The surface this nanobody covers on its target, an invasion-associated locus B family protein, is made mostly of strands and neighbouring loops. It mixes aliphatic and aromatic side chains with polar and charged ones.

Target sequence: MSILPARTFLTGLGAVAFAIATLPAGAQQTSPARSTHGAWSIICDIPAGATGEQCVMMQNVVAEDRPEVGLSVVVLKTADNKAEILRVLAPLGVLLPNGLGLNVDGKDIGRAYFVRCFQDGCYAEVILEEPLLETLKTGTSATFIVFQTPEEGIGIPVDLKGFGEGFAALP

Starting nanobody: EVQLVESGGGLVQPGRSLTLSCAASGSTFGLAWNGWYRQAPGKQRELVAAILGFFIQDADSVKGRFTISRDNAKNSIYLQMNSLRPEDTALYYCARRDLLNIDLDYWGQGTQVTVSS

Computed backbone of the complex, before any changes:
């Protein structure tokens, strides 16, 4: 219950005088998380026509010295519940052949390759097999590396605090 | 099936404001990348602003002037456009990309925004 927003709660309708001139975007409104585990959030929804709830676990991050370079990191289960996927949305303009590098606690884990680019960005995916899953559950921090040139990568840190708890809570 | 319907476009003078609305039916916003795109004559379609989970992304050309927002109760997203310029003239589309199956996207018909004296 923050004061932040005197403008966001009460001014919606309330007292006459609020000029209303600002429907300011105090409205960086996002969907509320079902739960939060450290740096990871579980977000769920029941799509129209679906028989059940669907959930993902996610974290949005930016590069420390380049806040215009951001990633959406998403963990999801396939519809048949037989696999778990790590999916990363990266900005347009990255080098596709270099893929998306991953480092966990200083160790080079490898690269995932981009599968598709759309107008919202480029998606890279990897299946979370047991060794990779254990690495993420027991690690402290991850760094994803996107490349602008073959020689120059930009590291984007991702906090692994709460990854194991969030993954266990993912239905 | 998902349907997206934009409204709120029109002819406005430079410096004025306009609010676009996109009403969605067929699903909610929780597991989708939702956003506004625009296409000016002779140009490629470009992202204006989008929401994915907690993340909001704005194009540099509109940063500080345009604001995306969402009202989950009305299953709608909005684009508040302030300080409009002639170069903002374009057909504005609401779009949604499914987070679970990224091959599925949905687009509205578009609403025209024209900024001129």
């Amino acid at each position: 219950m923050s004061i932040l927003p005197a403008r966001t709660f009460l001014t919606g309708l309330g007292a006459v005088a609020f000029a209303i001139a600002t429907l300011p975007a105090g409205a960086q409104q996002t969907s509320p998380a079902r739960s939060t585990h450290g740096a990871w959030s579980i977000i769920c929804d029941i799509p129209a026509g679906a028989t059940g709830e669907q959930c993902v676990m996610m974290q949005n991050v930016v590069a420390e010295d380049r806040p215009e370079v951001g990633l959406s990191v998403v963990v999801l289960k396939t519809a048949d519940n037989k696999a778990e996927i790590l999916r990363v949305l990266a900005p347009l303009g990255v080098l596709l052949p270099n893929g998306l590098g991953l480092n966990v606690d200083g160790k080079d884990i490898g690269r995932a390759y981009f599968v598709r680019c759309f107008q919202d960005g480029c998606y890279a995916e990897v299946i979370l097999e047991e060794p990779l899953l254990e690495t993420l559950k027991t690690g402290t921090s991850a760094t994803f590396i996107v490349f602008q040139t073959p020689e120059e990568g930009i590291g984007i840190p991702v906090d692994l605090k709460g990854f194991g708890e969030g993954f266990a809570a993912l239905p | 099936e998902v349907q997206l319907v934009e409204s709120g476009g029109g002819l406005v003078q430079p410096g004025r404001s306009l609010t676009l609305s996109c009403a969605a039916s067929g699903s909610t916003f929780g597991l989708a990348w939702n956003g506004w795109y625009r296409q000016a004559p002779g140009k490629q379609r470009e992202l204006v602003a989008a929401i994915l989970g907690f993340f909001i992304q704005d194009a540099d050309s509109v940063k500080g002037r345009f604001t995306i927002s969402r009202d989950n109760a009305k299953n709608s997203i909005y684009l508040q456009m302030n300080s409009l310029r002639p170069e903002d003239t374009a057909l504005y589309y609401c779009a949604r990309r499914d987070l679970l199956n990224i091959d599925l996207d949905y687009w509205g018909q578009g609403t025209q925004v024209t900024v001129s004296s």

Residues are numbered sequentially along each chain, not by an antibody scheme. Every structure here, and every gain, loss or lack of change, is computed rather than measured.

## Step 1: L52I

Up, down or flat: where does binding go after L52I in CDR2?

Prediction: Flat. The binder's Leu52 makes a backbone hydrogen bond to target Asn60. With isoleucine the pose shifts and the residue rests against target Met58 instead, apparently an even trade. Leucine stays.

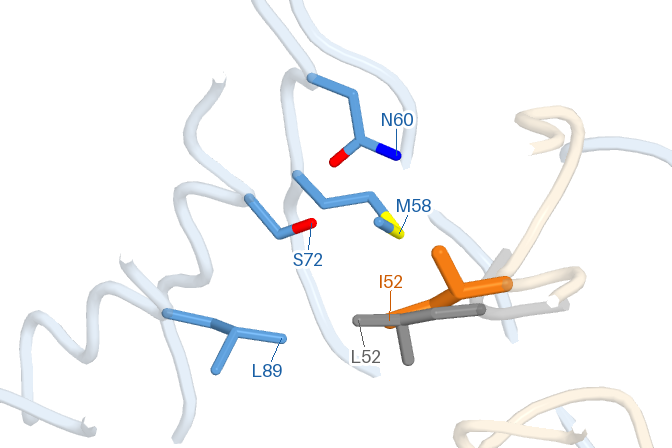
L52I near target Met58 and Asn60, with the old side chain gray, the new one orange and target residues blue. In every panel, a dashed line is a polar contact in that particular model; a bond that most other predictions lack is treated as absent in the text.

## Step 2: L100Q

With L100Q in CDR3, would you call the binder stronger or weaker?

Prediction: Neither; it is comparable. Leucine lies against target Gln54 and Leu76 and makes a backbone hydrogen bond to Arg87, while glutamine only grazes them. New contacts elsewhere, including binder Trp33 with target Ser72, may compensate. The substitution is not kept.

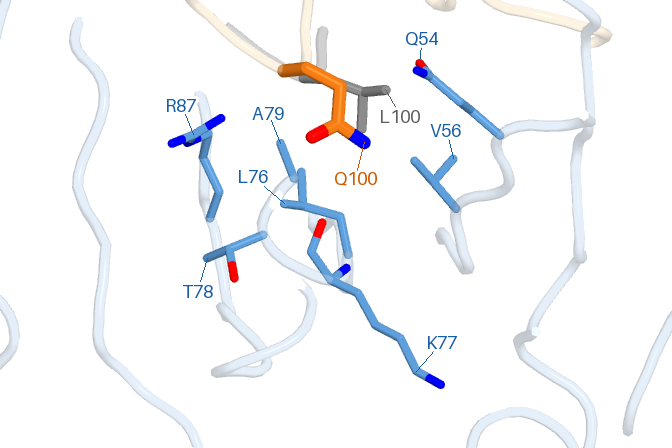
L100Q with target Gln54, Leu76 and Arg87.

## Step 3: Q57R

True or false: Q57R in CDR2 costs the binder some binding.

Prediction: False; it gains binding. Glutamine has no steady partner here, whereas the longer arginine reaches target Leu89 and hydrogen-bonds to the backbone of Asp120. That added anchor plausibly explains the gain, and this becomes the best design so far.

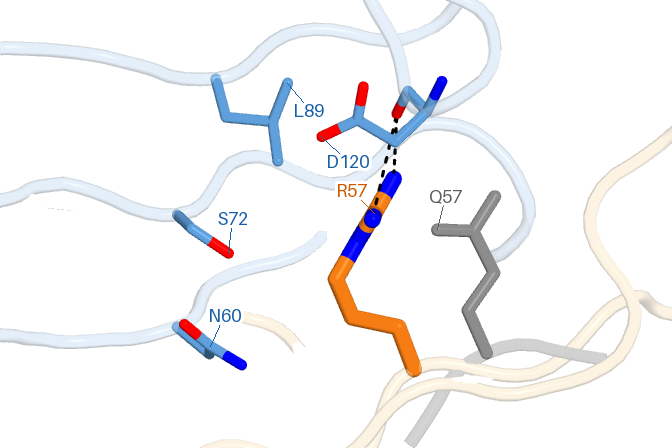
Q57R with target Leu89 and Asp120.

## Step 4: G30R

Would G30R in CDR1 compromise the binder's hold on the target?

Prediction: Yes, it likely would. Glycine's backbone hydrogen bond to target Asp45 disappears, and arginine merely brushes that area. Binder Arg57 also loses target Leu89, suggesting that the added bulk disturbs more than its own loop. Glycine stays.

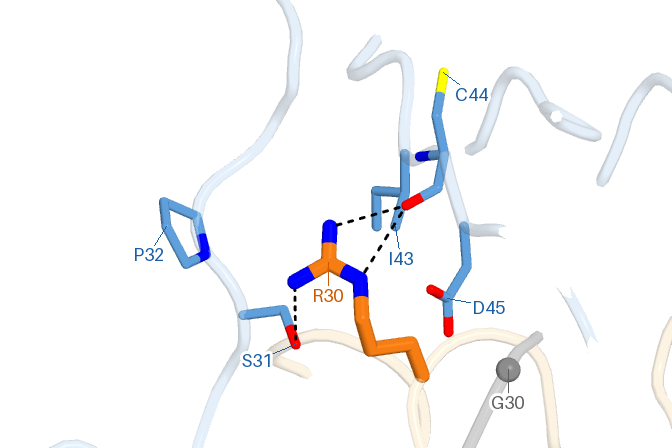
G30R near target Pro32, Ile43 and Asp45, with the old binder laid onto the new pose.

## Step 5: A32S

How would you characterise the impact of A32S, in CDR1, on the bound state?

Prediction: The bound state is about as stable as before. Neither alanine nor serine makes steady contact with the target, so the added hydroxyl seems to have nothing to offer the interface. Alanine is retained.

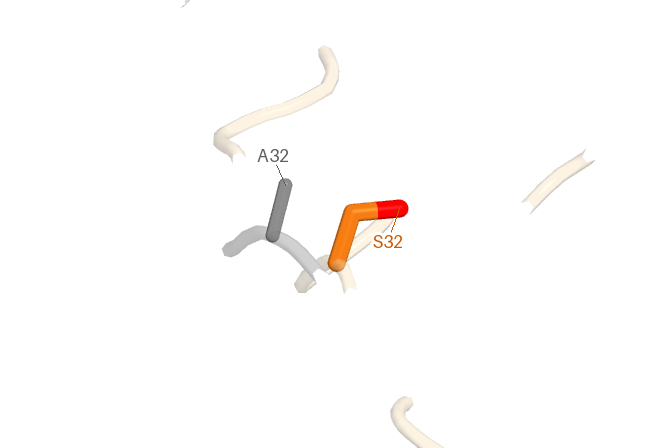
A32S, with no target residue close enough to be drawn.

## Step 6: R97V

Could you tell me whether R97V in CDR3 improves affinity?

Prediction: No, affinity drops sharply. Arginine lies against target Phe118 and Tyr123 and forms a salt bridge with Asp120. With valine, no reliable bound arrangement emerges. A short, uncharged side chain cannot form that bridge and probably falls short of the rings, so arginine stays.

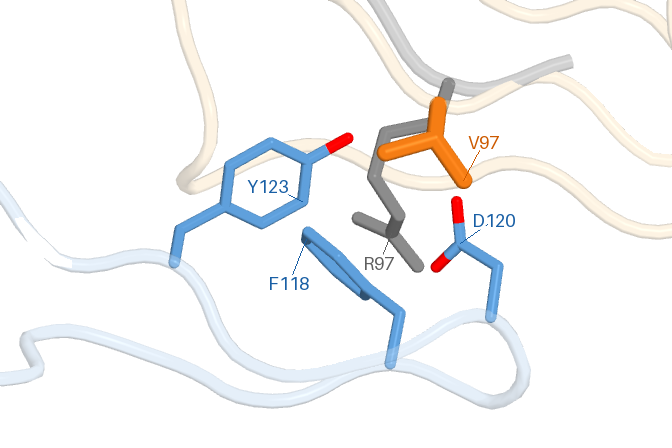
R97V with target Phe118, Asp120 and Tyr123.

## Step 7: F55L

Is binding up, down or flat after F55L in CDR2?

Prediction: Down. Phenylalanine spreads across target Ser41, Ile43, Met58, Gln59 and Asn60, while the smaller leucine meets Asn60 and Ser72. Binder Leu31 also loses target Cys44 and Cys55. New hydrogen bonds elsewhere apparently cannot repay the lost packing in this design, and the substitution is set aside.

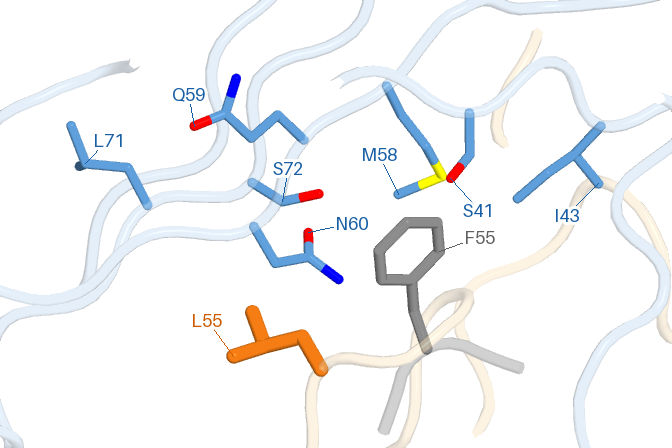
F55L with target Ile43, Met58, Asn60 and Ser72.

## Step 8: L31Y, G53A and F54W

If L31Y in CDR1 joins G53A and F54W in CDR2, is the binder stronger or weaker?

Prediction: Weaker. Binder Leu31 nestles against target Ile43 to Asp45 and Gln54 to Val56, but tyrosine only skims Ile43. Alanine, like the glycine it replaces, makes little contact. Tryptophan keeps target Ser41 and Ile43 but loses Pro32, Ala33 and a backbone hydrogen bond with Ser31. The pose shifts, perhaps to accommodate the larger rings, though no single substitution can be blamed. None is kept.

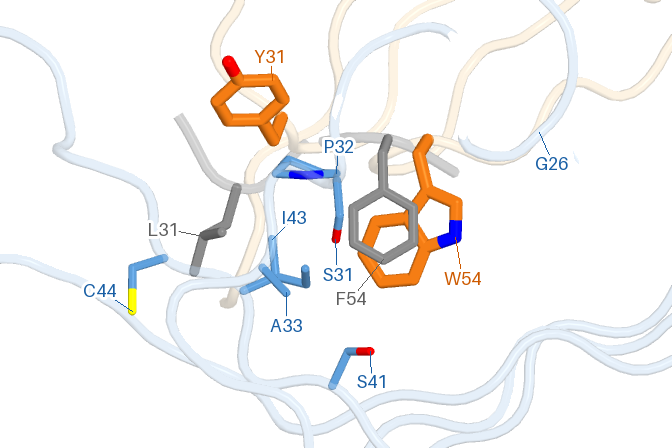
F54W and L31Y with target Ser31, Ser41, Ile43 and Cys44.

## Step 9: G30N

True or false: G30N in CDR1 gives up some binding.

Prediction: True, binding is lost. Asparagine preserves the backbone hydrogen bond to target Asp45 and adds packing there. However, the pose shifts, parting binder Leu31 from target Cys55 and binder Phe55 from target Ile43. Glycine's small size or flexibility may matter beyond that bond, and it stays.

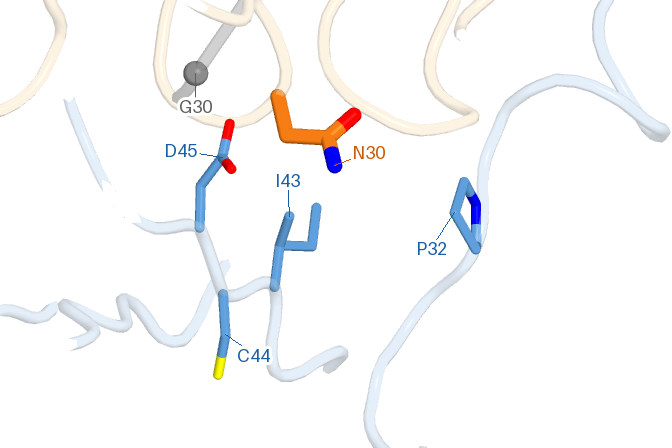
G30N near target Ile43 and Asp45, with the old binder laid onto the new pose.

## Step 10: L52H, F55W and L100D

Would L52H and F55W in CDR2, with L100D in CDR3, compromise the binder's hold?

Prediction: Yes, and severely. Beforehand, binder Leu52 and Phe55 both touch target Met58, and binder Leu100 touches target Gln54 and Leu76. Afterwards the binder cannot be placed with confidence. Putting polar, bulkier or charged groups at these packing sites may be responsible, but their effects cannot be separated. All are dropped.

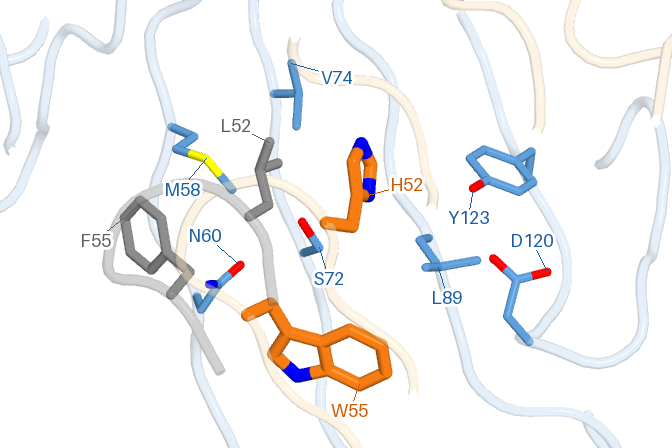
F55W and L52H with target Met58, Asn60 and Ser72.

## Step 11: L31I

What does L31I in CDR1 do to the bound state?

Prediction: The bound state is stabilised. Isoleucine keeps leucine's contacts with target Ile43, Cys44, Asp45, Gln54 and Val56, though not Cys55. The contacts do not explain the gain; branching nearer the backbone might steady the loop. L31I joins Q57R in the best design so far.

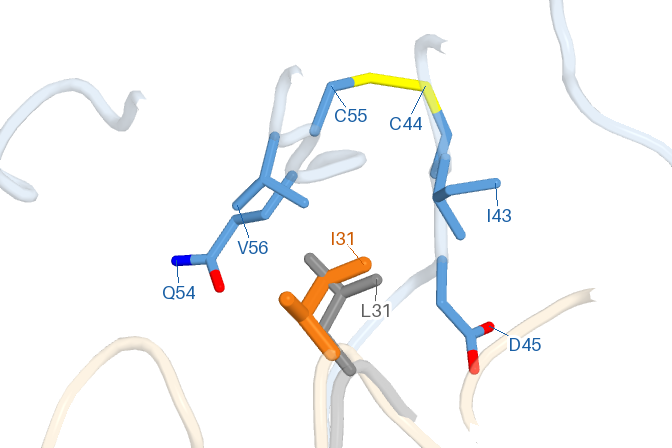
L31I with target Ile43 to Asp45 and Gln54 to Val56.

## Step 12: G30R

With Ile31 now in the binder, can you say whether G30R improves affinity?

Prediction: No, affinity drops. This time arginine keeps the backbone hydrogen bond to target Asp45 and adds a bond to the backbone of Pro32. Elsewhere, binder Tyr37 loses target Asp120 and binder Phe55 loses target Gln59. A side chain here again seems to cost contacts farther away, so glycine remains.

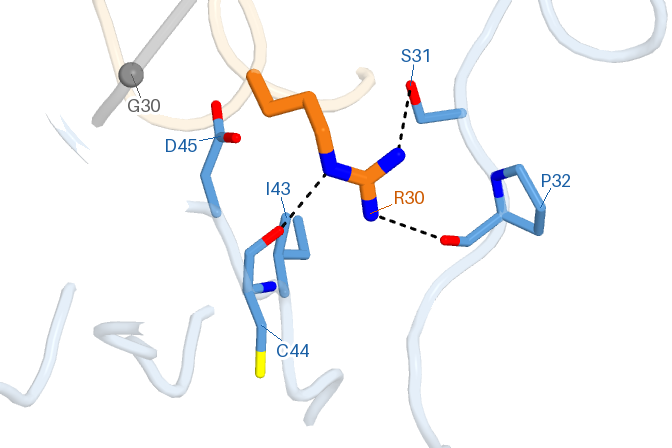
G30R near target Pro32 and Asp45, with the old binder laid onto the new pose.

## Step 13: W33I, F55L and L100I

Up, down or flat: how is binding after W33I, F55L and L100I, one in each CDR?

Prediction: Up, by a large margin. Binder position 33 trades target Met58 and Leu89 for Asp120. Position 55 keeps target Asn60 and moves onto Gly70, Leu71 and Ser72. Position 100 keeps target Gln54, swaps Leu76 for Val56 and gains a backbone hydrogen bond to Arg87.

The pose shifts, and the binder's framework residues Arg45 and Leu47 gain backbone hydrogen bonds to target Gln119, while its Gly30 loses the bond to target Asp45. The smaller side chains at 33 and 55 may let the binder settle differently. Since F55L alone is unfavourable in step 7, the credit belongs to the combination, which is carried forward in the best design so far.

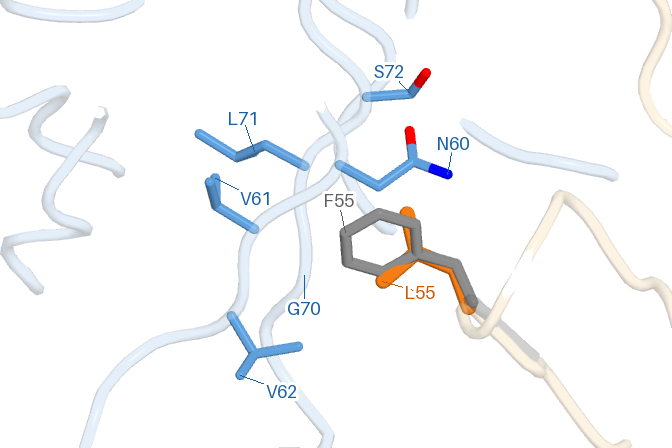
F55L near target Asn60, Gly70, Leu71 and Ser72, with the old binder laid onto the new pose.

## Step 14: I31V, G53D and F54T

Would I31V in CDR1, with G53D and F54T in CDR2, make a stronger or weaker binder?

Prediction: Neither; it is much as before. Valine retains most of isoleucine's packing but loses target Cys55. Where glycine hardly meets the target, aspartate touches Met58 and hydrogen-bonds to the backbone of Ser31. Threonine replaces phenylalanine's packing against target Asn60 with a hydrogen bond and touches Thr30. Gains and losses seem to cancel, and none of the substitutions is adopted.

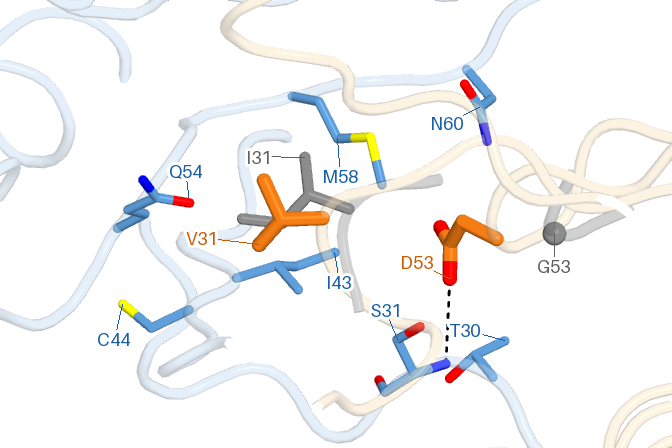
I31V and G53D with target Ser31, Ile43, Cys44 and Met58.

## Step 15: R57Q

True or false: R57Q, restoring the original CDR2 residue, costs some binding.

Prediction: False; binding is retained. Glutamine lacks arginine's contact with target Pro91, but in this pose it also hydrogen-bonds to the backbone of Asp120. This suggests that the bond matters more than the positive charge. With no clear gain, arginine stays.

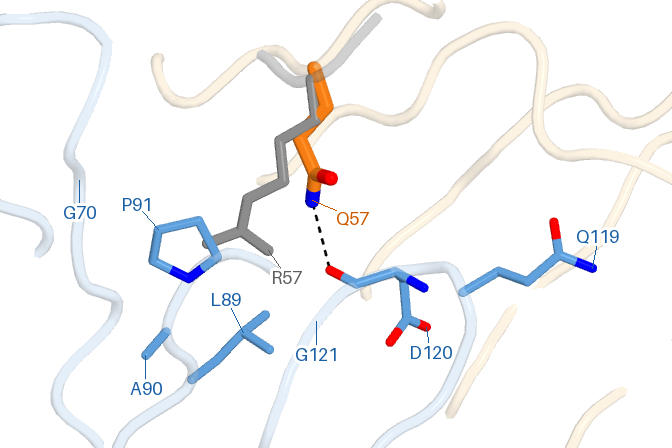
R57Q with target Pro91 and Asp120.

## What this target wants

The best design overall comes from step 13. It carries L31I, W33I, F55L, Q57R and L100I, has a confidently modelled interface, and is predicted to bind far better than the starting nanobody.

Final nanobody: EVQLVESGGGLVQPGRSLTLSCAASGSTFGIAINGWYRQAPGKQRELVAAILGFLIRDADSVKGRFTISRDNAKNSIYLQMNSLRPEDTALYYCARRDLINIDLDYWGQGTQVTVSS

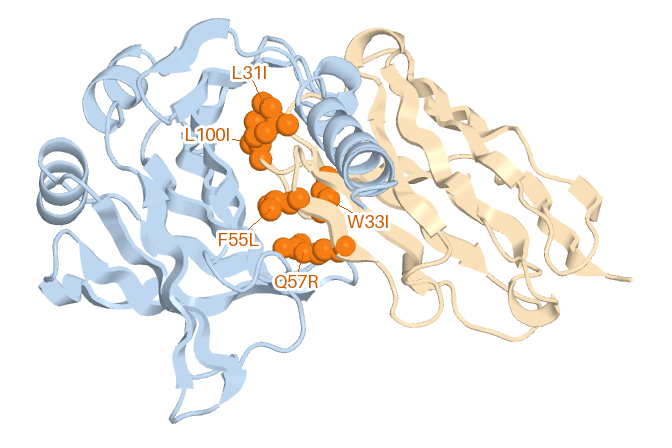
The whole final complex, with the target pale blue, the binder pale orange and side chains that differ from the start as orange spheres.

The predictions favour arginine at binder position 97, pairing with target Asp120 and lying against Phe118 and Tyr123. Binder Ile102 shares those rings, binder Asp103 pairs with target Arg116, and the framework holds target Gln119, though none of these is tested by substitution. At binder position 57, they favour a side chain that reaches the backbone of target Asp120, as either arginine or glutamine can in the final pose.

For packing, the predictions favour a branched aliphatic residue, notably isoleucine, at binder position 31 against target Ile43 and Val56, along with binder Ile33, Leu55 and Ile100 as a set. They favour keeping glycine at 30 over arginine or asparagine, and they argue against valine at 97, F55L on its own, and the combinations that put larger rings at 31 and 54 or histidine, tryptophan and aspartate at 52, 55 and 100.